Biochemist: The target is an MPN domain-containing protein from Gammaproteobacteria: MNDSVPLSFSSPSAPYTVTLEATVLSKMVSDCTRAGAHETGGILIGNYSSDGSIALISEITSHPKDSISSSVTFQRGIIGLKELLAARWDEGFHYVGEWHYHPGGSPEPSGPDIHAMRSIATNAKYSCREPILIILGGRPPREVKLSVTVFQANRPSVRLNPFYYL

The starting design is an 84-residue minibinder: SLEDFKEKLFDLAPEEDQEIAEIALKVLKALKEISDNDDLIEVFKSGLYNIARERIEKGLSSEEFKSYIEKLIKTFKEIFKIEQ

Structural biologist: Every structure and outcome here is a computational prediction, not an experimental measurement.

Biochemist: In the binder's third helix, D39 touches the target's K145 and hydrogen-bonds to its L146 backbone, while L40 rests against its L25 and V144. Would D39→H with L40→Q be expected to mature affinity?

Structural biologist: No, predicted affinity erodes sharply, and no reliable pose emerges. Losing the aspartate's hydrogen bond or putting a polar amide against hydrophobic side chains could each be responsible.

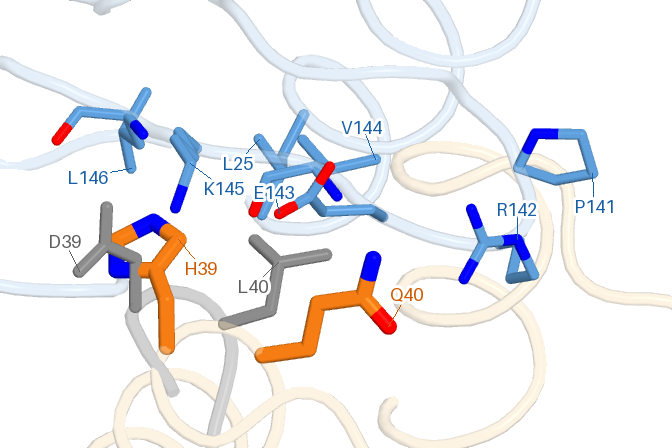
D39→H and L40→Q overlaid on the parent's pose near target L25, V144, K145 and L146, with old side chains gray, new ones orange and target residues blue. Each close-up shows one of several predicted models, with close polar atoms joined by dashes; the text counts only contacts that most of the models share.

Biochemist: Binder E22, in helix two, and L48, in helix three, make no steady target contact. Do E22→K and L48→I give better predicted affinity than the parent has?

Structural biologist: Yes, better, and this variant becomes the parent. Neither new residue engages the target, and binder K45 loses its packing against target Y164, so the contacts don't explain the gain.

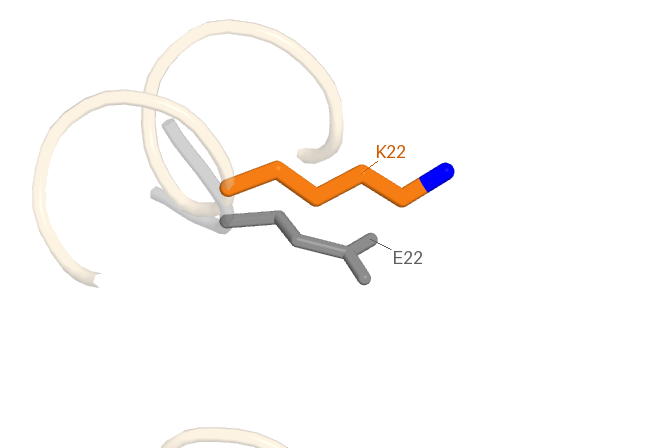
E22→K, with no target residue near enough to draw.

Biochemist: Binder I51 touches target V5, R53 touches target F163, and K81 touches target P141. Do I51→P, R53→L and K81→R make a weaker binder?

Structural biologist: Yes, far weaker by prediction, with no trustworthy placement. Proline lacks the backbone NH that helical hydrogen bonding needs, so it may disrupt helix three, though its effect isn't isolated.

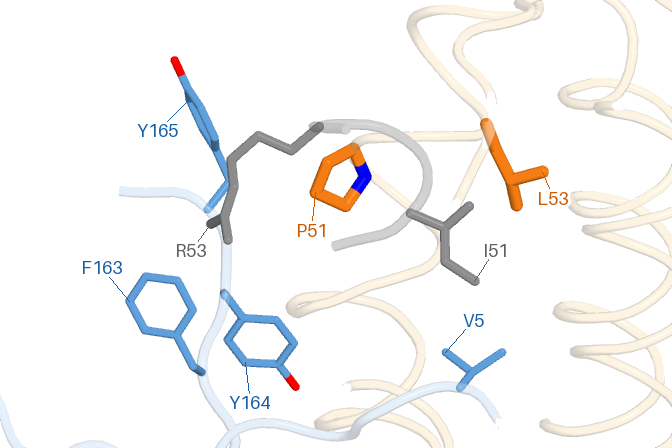
I51→P and R53→L overlaid on the parent's pose near target V5, F163, Y164 and Y165.

Biochemist: Is R53→Y alone, replacing that arginine against target F163, predicted to be the better binder?

Structural biologist: Yes, predicted better, and it is the new parent. The tyrosine lies against target Y165 and L166, while binder N50 gains packing with Y165 and hydrogen bonds to the F163 and Y165 backbones. An aromatic ring probably suits this largely hydrophobic tail and may steady it for N50.

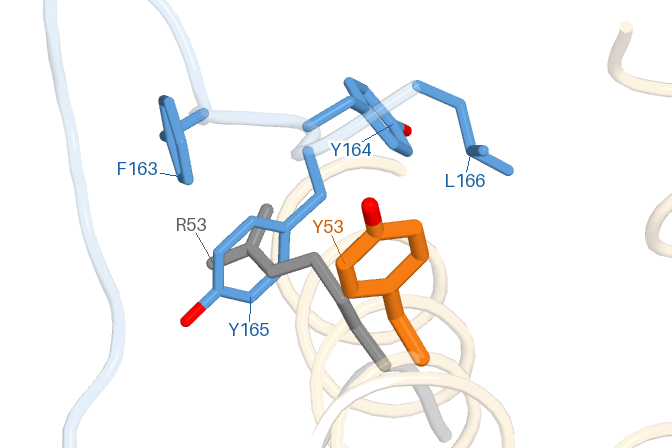
R53→Y beside target F163, Y164, Y165 and L166.

Biochemist: Binder I34 grazes target R142, S46 hydrogen-bonds to the target's F163 backbone and touches its Y164, and L72 contacts its V5. Which direction does binding move with I34→V, S46→L and L72→M?

Structural biologist: Steeply downward in the prediction, leaving the pose uncertain. Leucine cannot make serine's side-chain hydrogen bond and needs more room, but the other replacements may contribute.

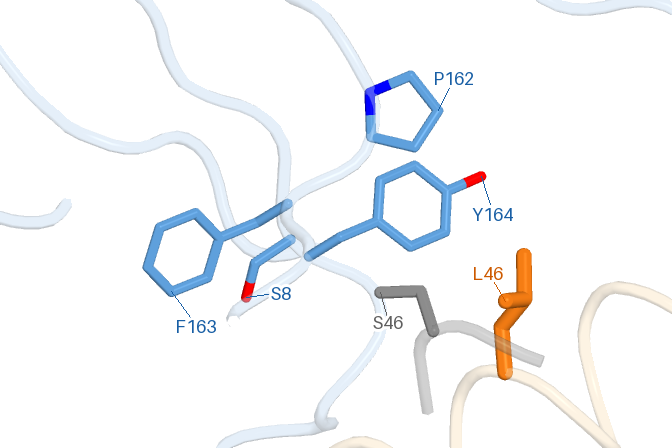
S46→L near target S8, P162, F163 and Y164.

Biochemist: Binder L12, A30 and K32, in the first two helices, have no steady target contacts. Quick check on L12→I, A30→Y and K32→E: gain, loss, or wash?

Structural biologist: A predicted gain, and all three carry forward into the parent. None engages the target. Binder N37 now packs and hydrogen-bonds with target K145, while binder D36 and N37 leave target E143, and binder K71 loses a hydrogen bond to target N2. The benefit may be indirect, and no single replacement can be credited.

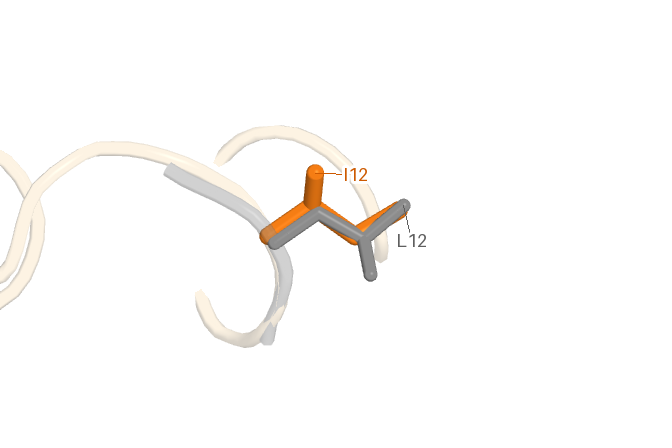
L12→I, with no target residue within drawing range.

Biochemist: Binder L72, in helix four, sits against target V5. Would L72→Q count as affinity-maturing?

Structural biologist: No, computed affinity falls heavily, and the binder has no dependable pose. A polar amide is probably a poor partner for valine's hydrocarbon side chain.

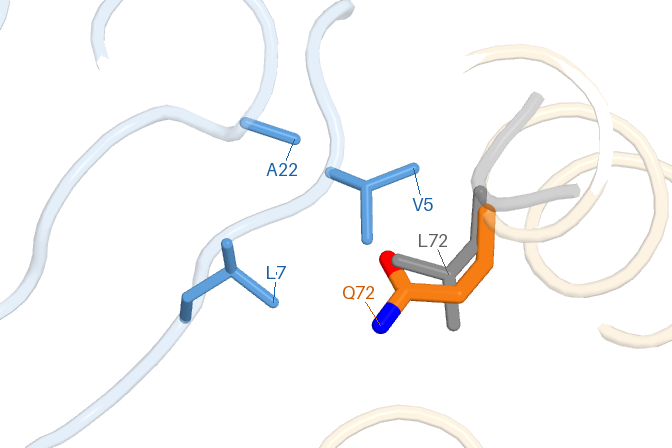
L72→Q overlaid on the parent's pose near target V5, L7 and A22.

Biochemist: Binder E42 touches target P162 and Y164 and hydrogen-bonds to the latter, which binder K45 only brushes. Do E42→R and K45→F give better affinity?

Structural biologist: No, poorer predicted affinity. F45 settles against Y164, and binder Y49 and Y53 gain hydrogen bonds to the target's tail. But R42 makes only glancing contacts, without glutamate's hydrogen bond, and binder N37 leaves target K145. Those losses may outweigh the gains.

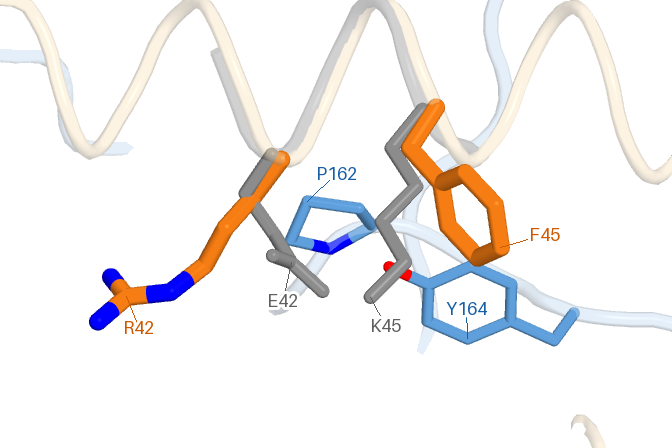
E42→R and K45→F beside target P162 and Y164.

Biochemist: Binder E54 packs and hydrogen-bonds with target Y165, and binder F76 rests on target L7. Might E54→I with F76→I weaken binding?

Structural biologist: Yes, the modelled binding is weaker. I54 still touches Y165 but cannot form that hydrogen bond, and the shorter I76 loses L7. Binder F44 gains contact with target L25, yet either loss could account for the decline.

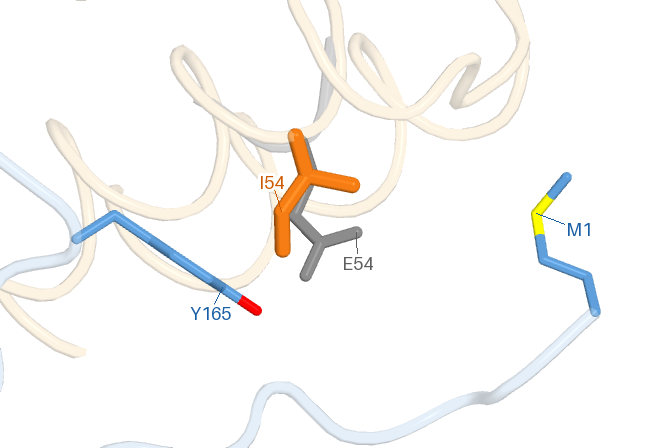
E54→I near target M1 and Y165.

Biochemist: Binder I79 nestles against L25, S26 and V29 on a target helix. Is I79→L predicted to be the better binder?

Structural biologist: No, predicted far worse. Leucine touches the same residues, although binder N37 loses target K145. Isoleucine's branching may fit better, but the local contacts don't explain so large a drop.

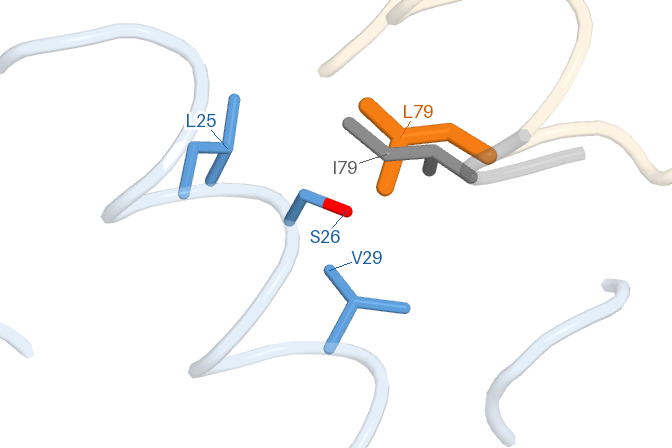
I79→L against target L25, S26 and V29.

Biochemist: Binder I34 has no steady target contact in this parent, and V43 sits against target L7 and F9. Which way does binding move with I34→Y and V43→Y?

Structural biologist: Far downward, by prediction, and no convincing pose remains. Tyrosine may be too bulky for valine's place against that target strand, though I34→Y could also matter.

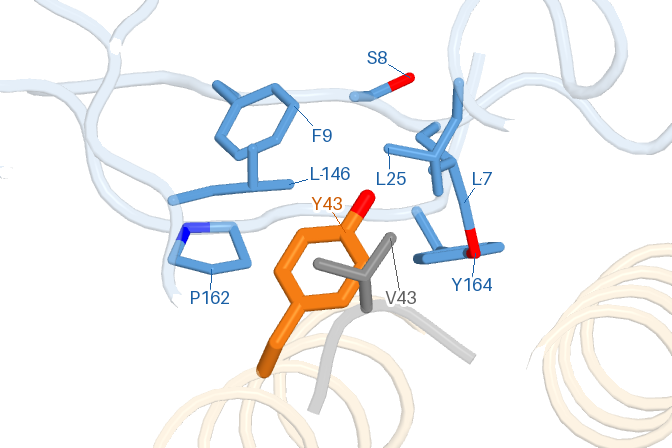
V43→Y among target L7, F9, L25, L146 and P162.

Biochemist: Back to binder L72, against target V5. Is L72→V a gain, a loss, or a wash?

Structural biologist: A large predicted loss. Valine still touches V5, as binder K71 now does, but binder D38 loses its packing with target E143 and V144. Since both glutamine and valine fare badly, the position seems to need leucine's shape as well as its hydrophobicity.

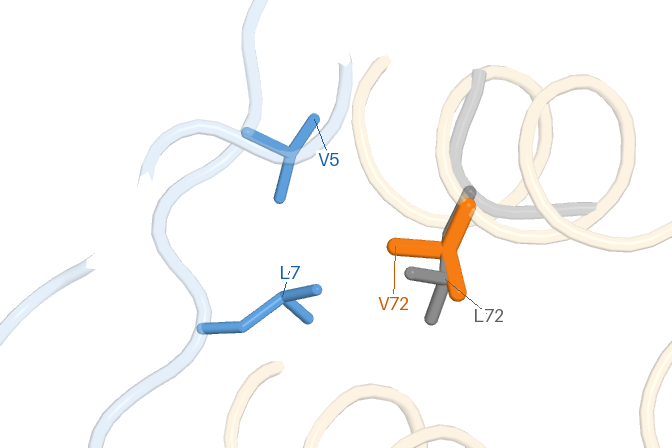
L72→V beside target V5 and L7.

Biochemist: Binder I23 and F65 make no steady target contact, while V43 meets target L7 and F9. Would I23→A, V43→Y and F65→L mature affinity?

Structural biologist: No, predicted affinity erodes severely, with no well-defined placement. Both variants carrying Y43 lose the pose, which suggests crowding, but shrinking two hydrophobic residues might also loosen the binder's fold.

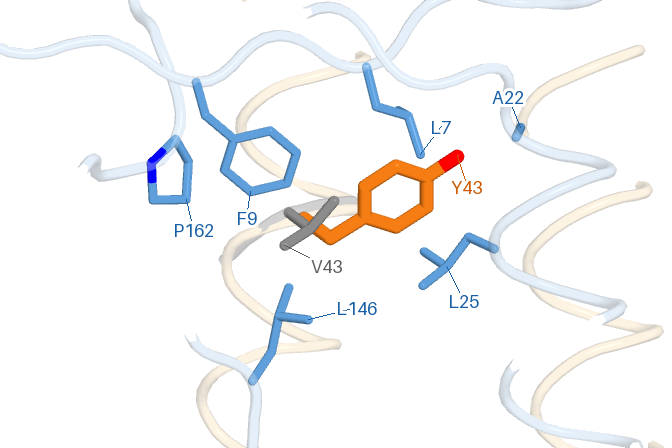
V43→Y overlaid on the parent's pose near target L7, F9, L25 and L146.

Biochemist: Binder D38, in the loop before helix three, touches target E143 and V144 and hydrogen-bonds to the V144 backbone. Does D38→P, with L72→V against target V5, improve on the parent's affinity?

Structural biologist: No, computed affinity is much poorer. V72 keeps V5, but P38 makes no steady contact, and binder N37 shifts from target K145 to V144. L72→V already fares very badly alone, so proline's share is unclear.

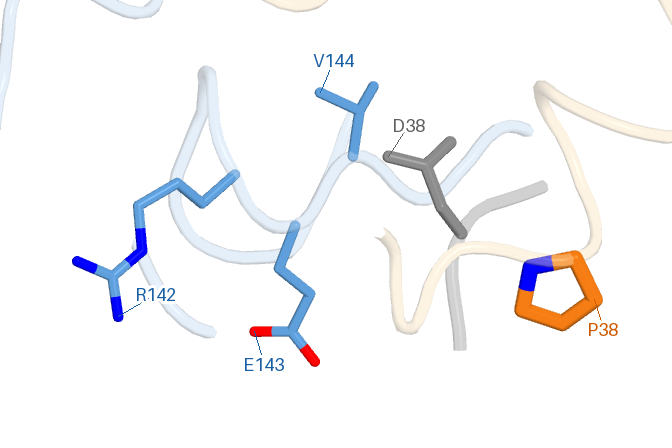
D38→P near target R142, E143 and V144.

Biochemist: Binder L40 lies against target L25 and V144. Does L40→Y make the binder weaker?

Structural biologist: Yes, much weaker in the model, without a credible pose. Tyrosine is larger and carries a hydroxyl. Together with the earlier glutamine variant, this suggests a snug site that prefers an aliphatic side chain.

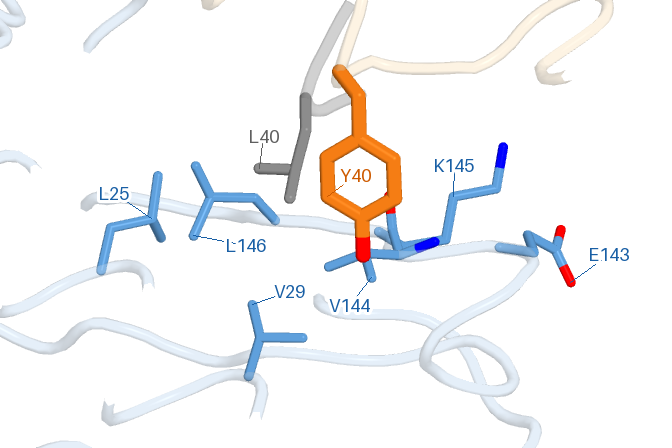
L40→Y overlaid on the parent's pose near target L25, V29, V144 and L146.

Biochemist: Binder I34 has no steady partner, S46 hydrogen-bonds to the target's F163 backbone and touches its Y164, and I51 skims its V5. Is the variant with I34→Y, S46→A and I51→V predicted to bind better?

Structural biologist: No, predicted far worse. Y34 just reaches target R142, V51 drifts from V5, and A46 keeps Y164 but lacks the hydrogen bond. Both leucine and alanine remove the hydroxyl at 46, so it may matter, though neither appears alone.

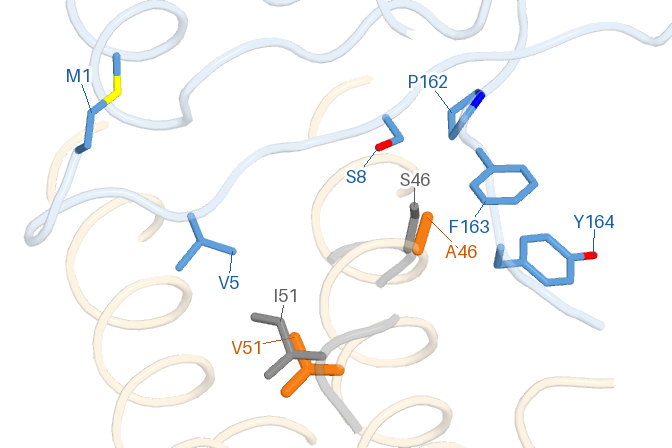
S46→A and I51→V near target V5, S8, F163 and Y164.

Biochemist: Binder F80, in helix four, has only slight contact with target P141. Where does binding go with F80→H?

Structural biologist: Sharply downward in the prediction, and the pose is unresolved. That slight contact hardly explains it. The phenylalanine may support the binder's own hydrophobic packing, which a more polar ring could upset.

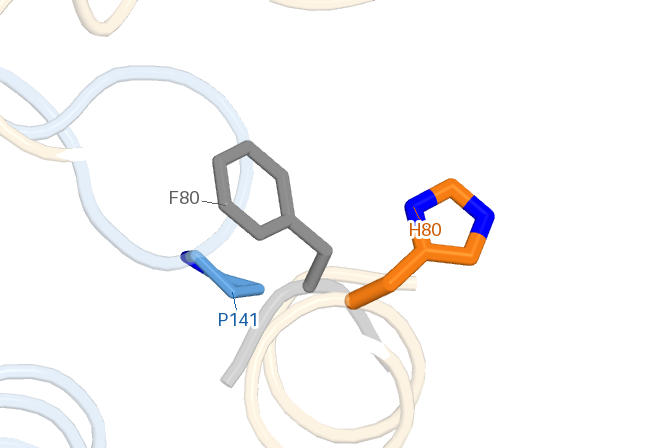
F80→H overlaid on the parent's pose beside target P141.

Biochemist: Binder D39 hydrogen-bonds to the target's V144 and L146 backbones and touches its K145, while V43 contacts its L7 and F9. D39→T with V43→L: gain, loss, or wash?

Structural biologist: A heavy predicted loss. L43 keeps its partners and adds target P162, but T39 only grazes V144 and L146, without those hydrogen bonds, and binder N37 leaves target K145. A weakened hold on that strand is a plausible cause, although the larger leucine may contribute.

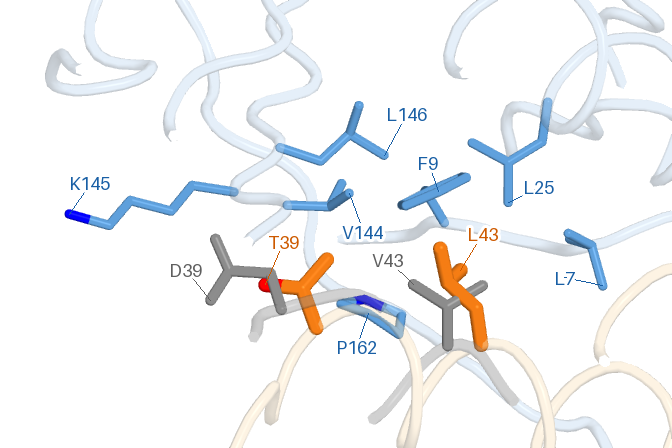
V43→L and D39→T among target L7, F9, V144, K145, L146 and P162.

Biochemist: Which design is best overall?

Structural biologist: The parent carrying L12→I, E22→K, A30→Y, K32→E, L48→I and R53→Y. It is predicted to bind far better than the starting design, with a confidently modelled interface. Its sequence is: SLEDFKEKLFDIAPEEDQEIAKIALKVLKYLEEISDNDDLIEVFKSGIYNIAYERIEKGLSSEEFKSYIEKLIKTFKEIFKIEQ

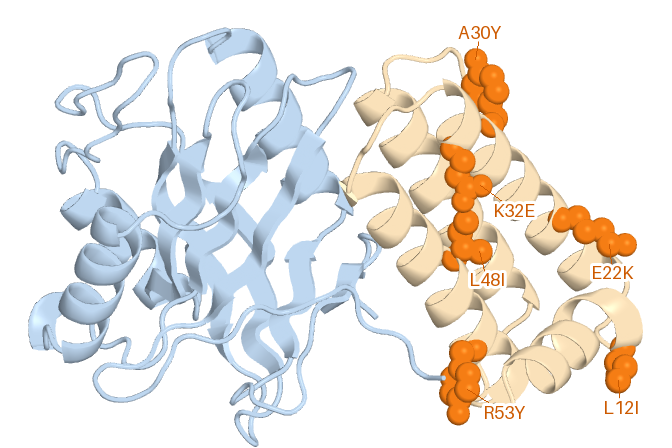
The final complex, with the target pale blue, the binder pale orange and side chains that differ from the start as orange spheres.

Biochemist: What does this target want from a binder?

Structural biologist: The predictions favor closely fitted hydrophobic side chains: binder L40 against target L25 and V144, V43 against target L7 and F9, L72 against target V5, F76 against target L7, and I79 against the target helix bearing L25 and V29.

Around these, they favor hydrogen-bonding residues. Binder N37, D38 and D39 hold the target's V144 to L146 strand, while binder E42, S46, N50 and E54 bond to its F163 to Y165 stretch. Tyrosine at binder position 53, against target Y165 and L166, is the one replacement predicted to help on its own.

They disfavor tyrosine at binder position 40, glutamine or valine at 72, leucine at 79 and histidine at 80. Proline in helix three, extra bulk at 43 and loss of the hydrogen bonds at 39, 42, 46 or 54 also look worth avoiding, though that evidence comes only from combined replacements.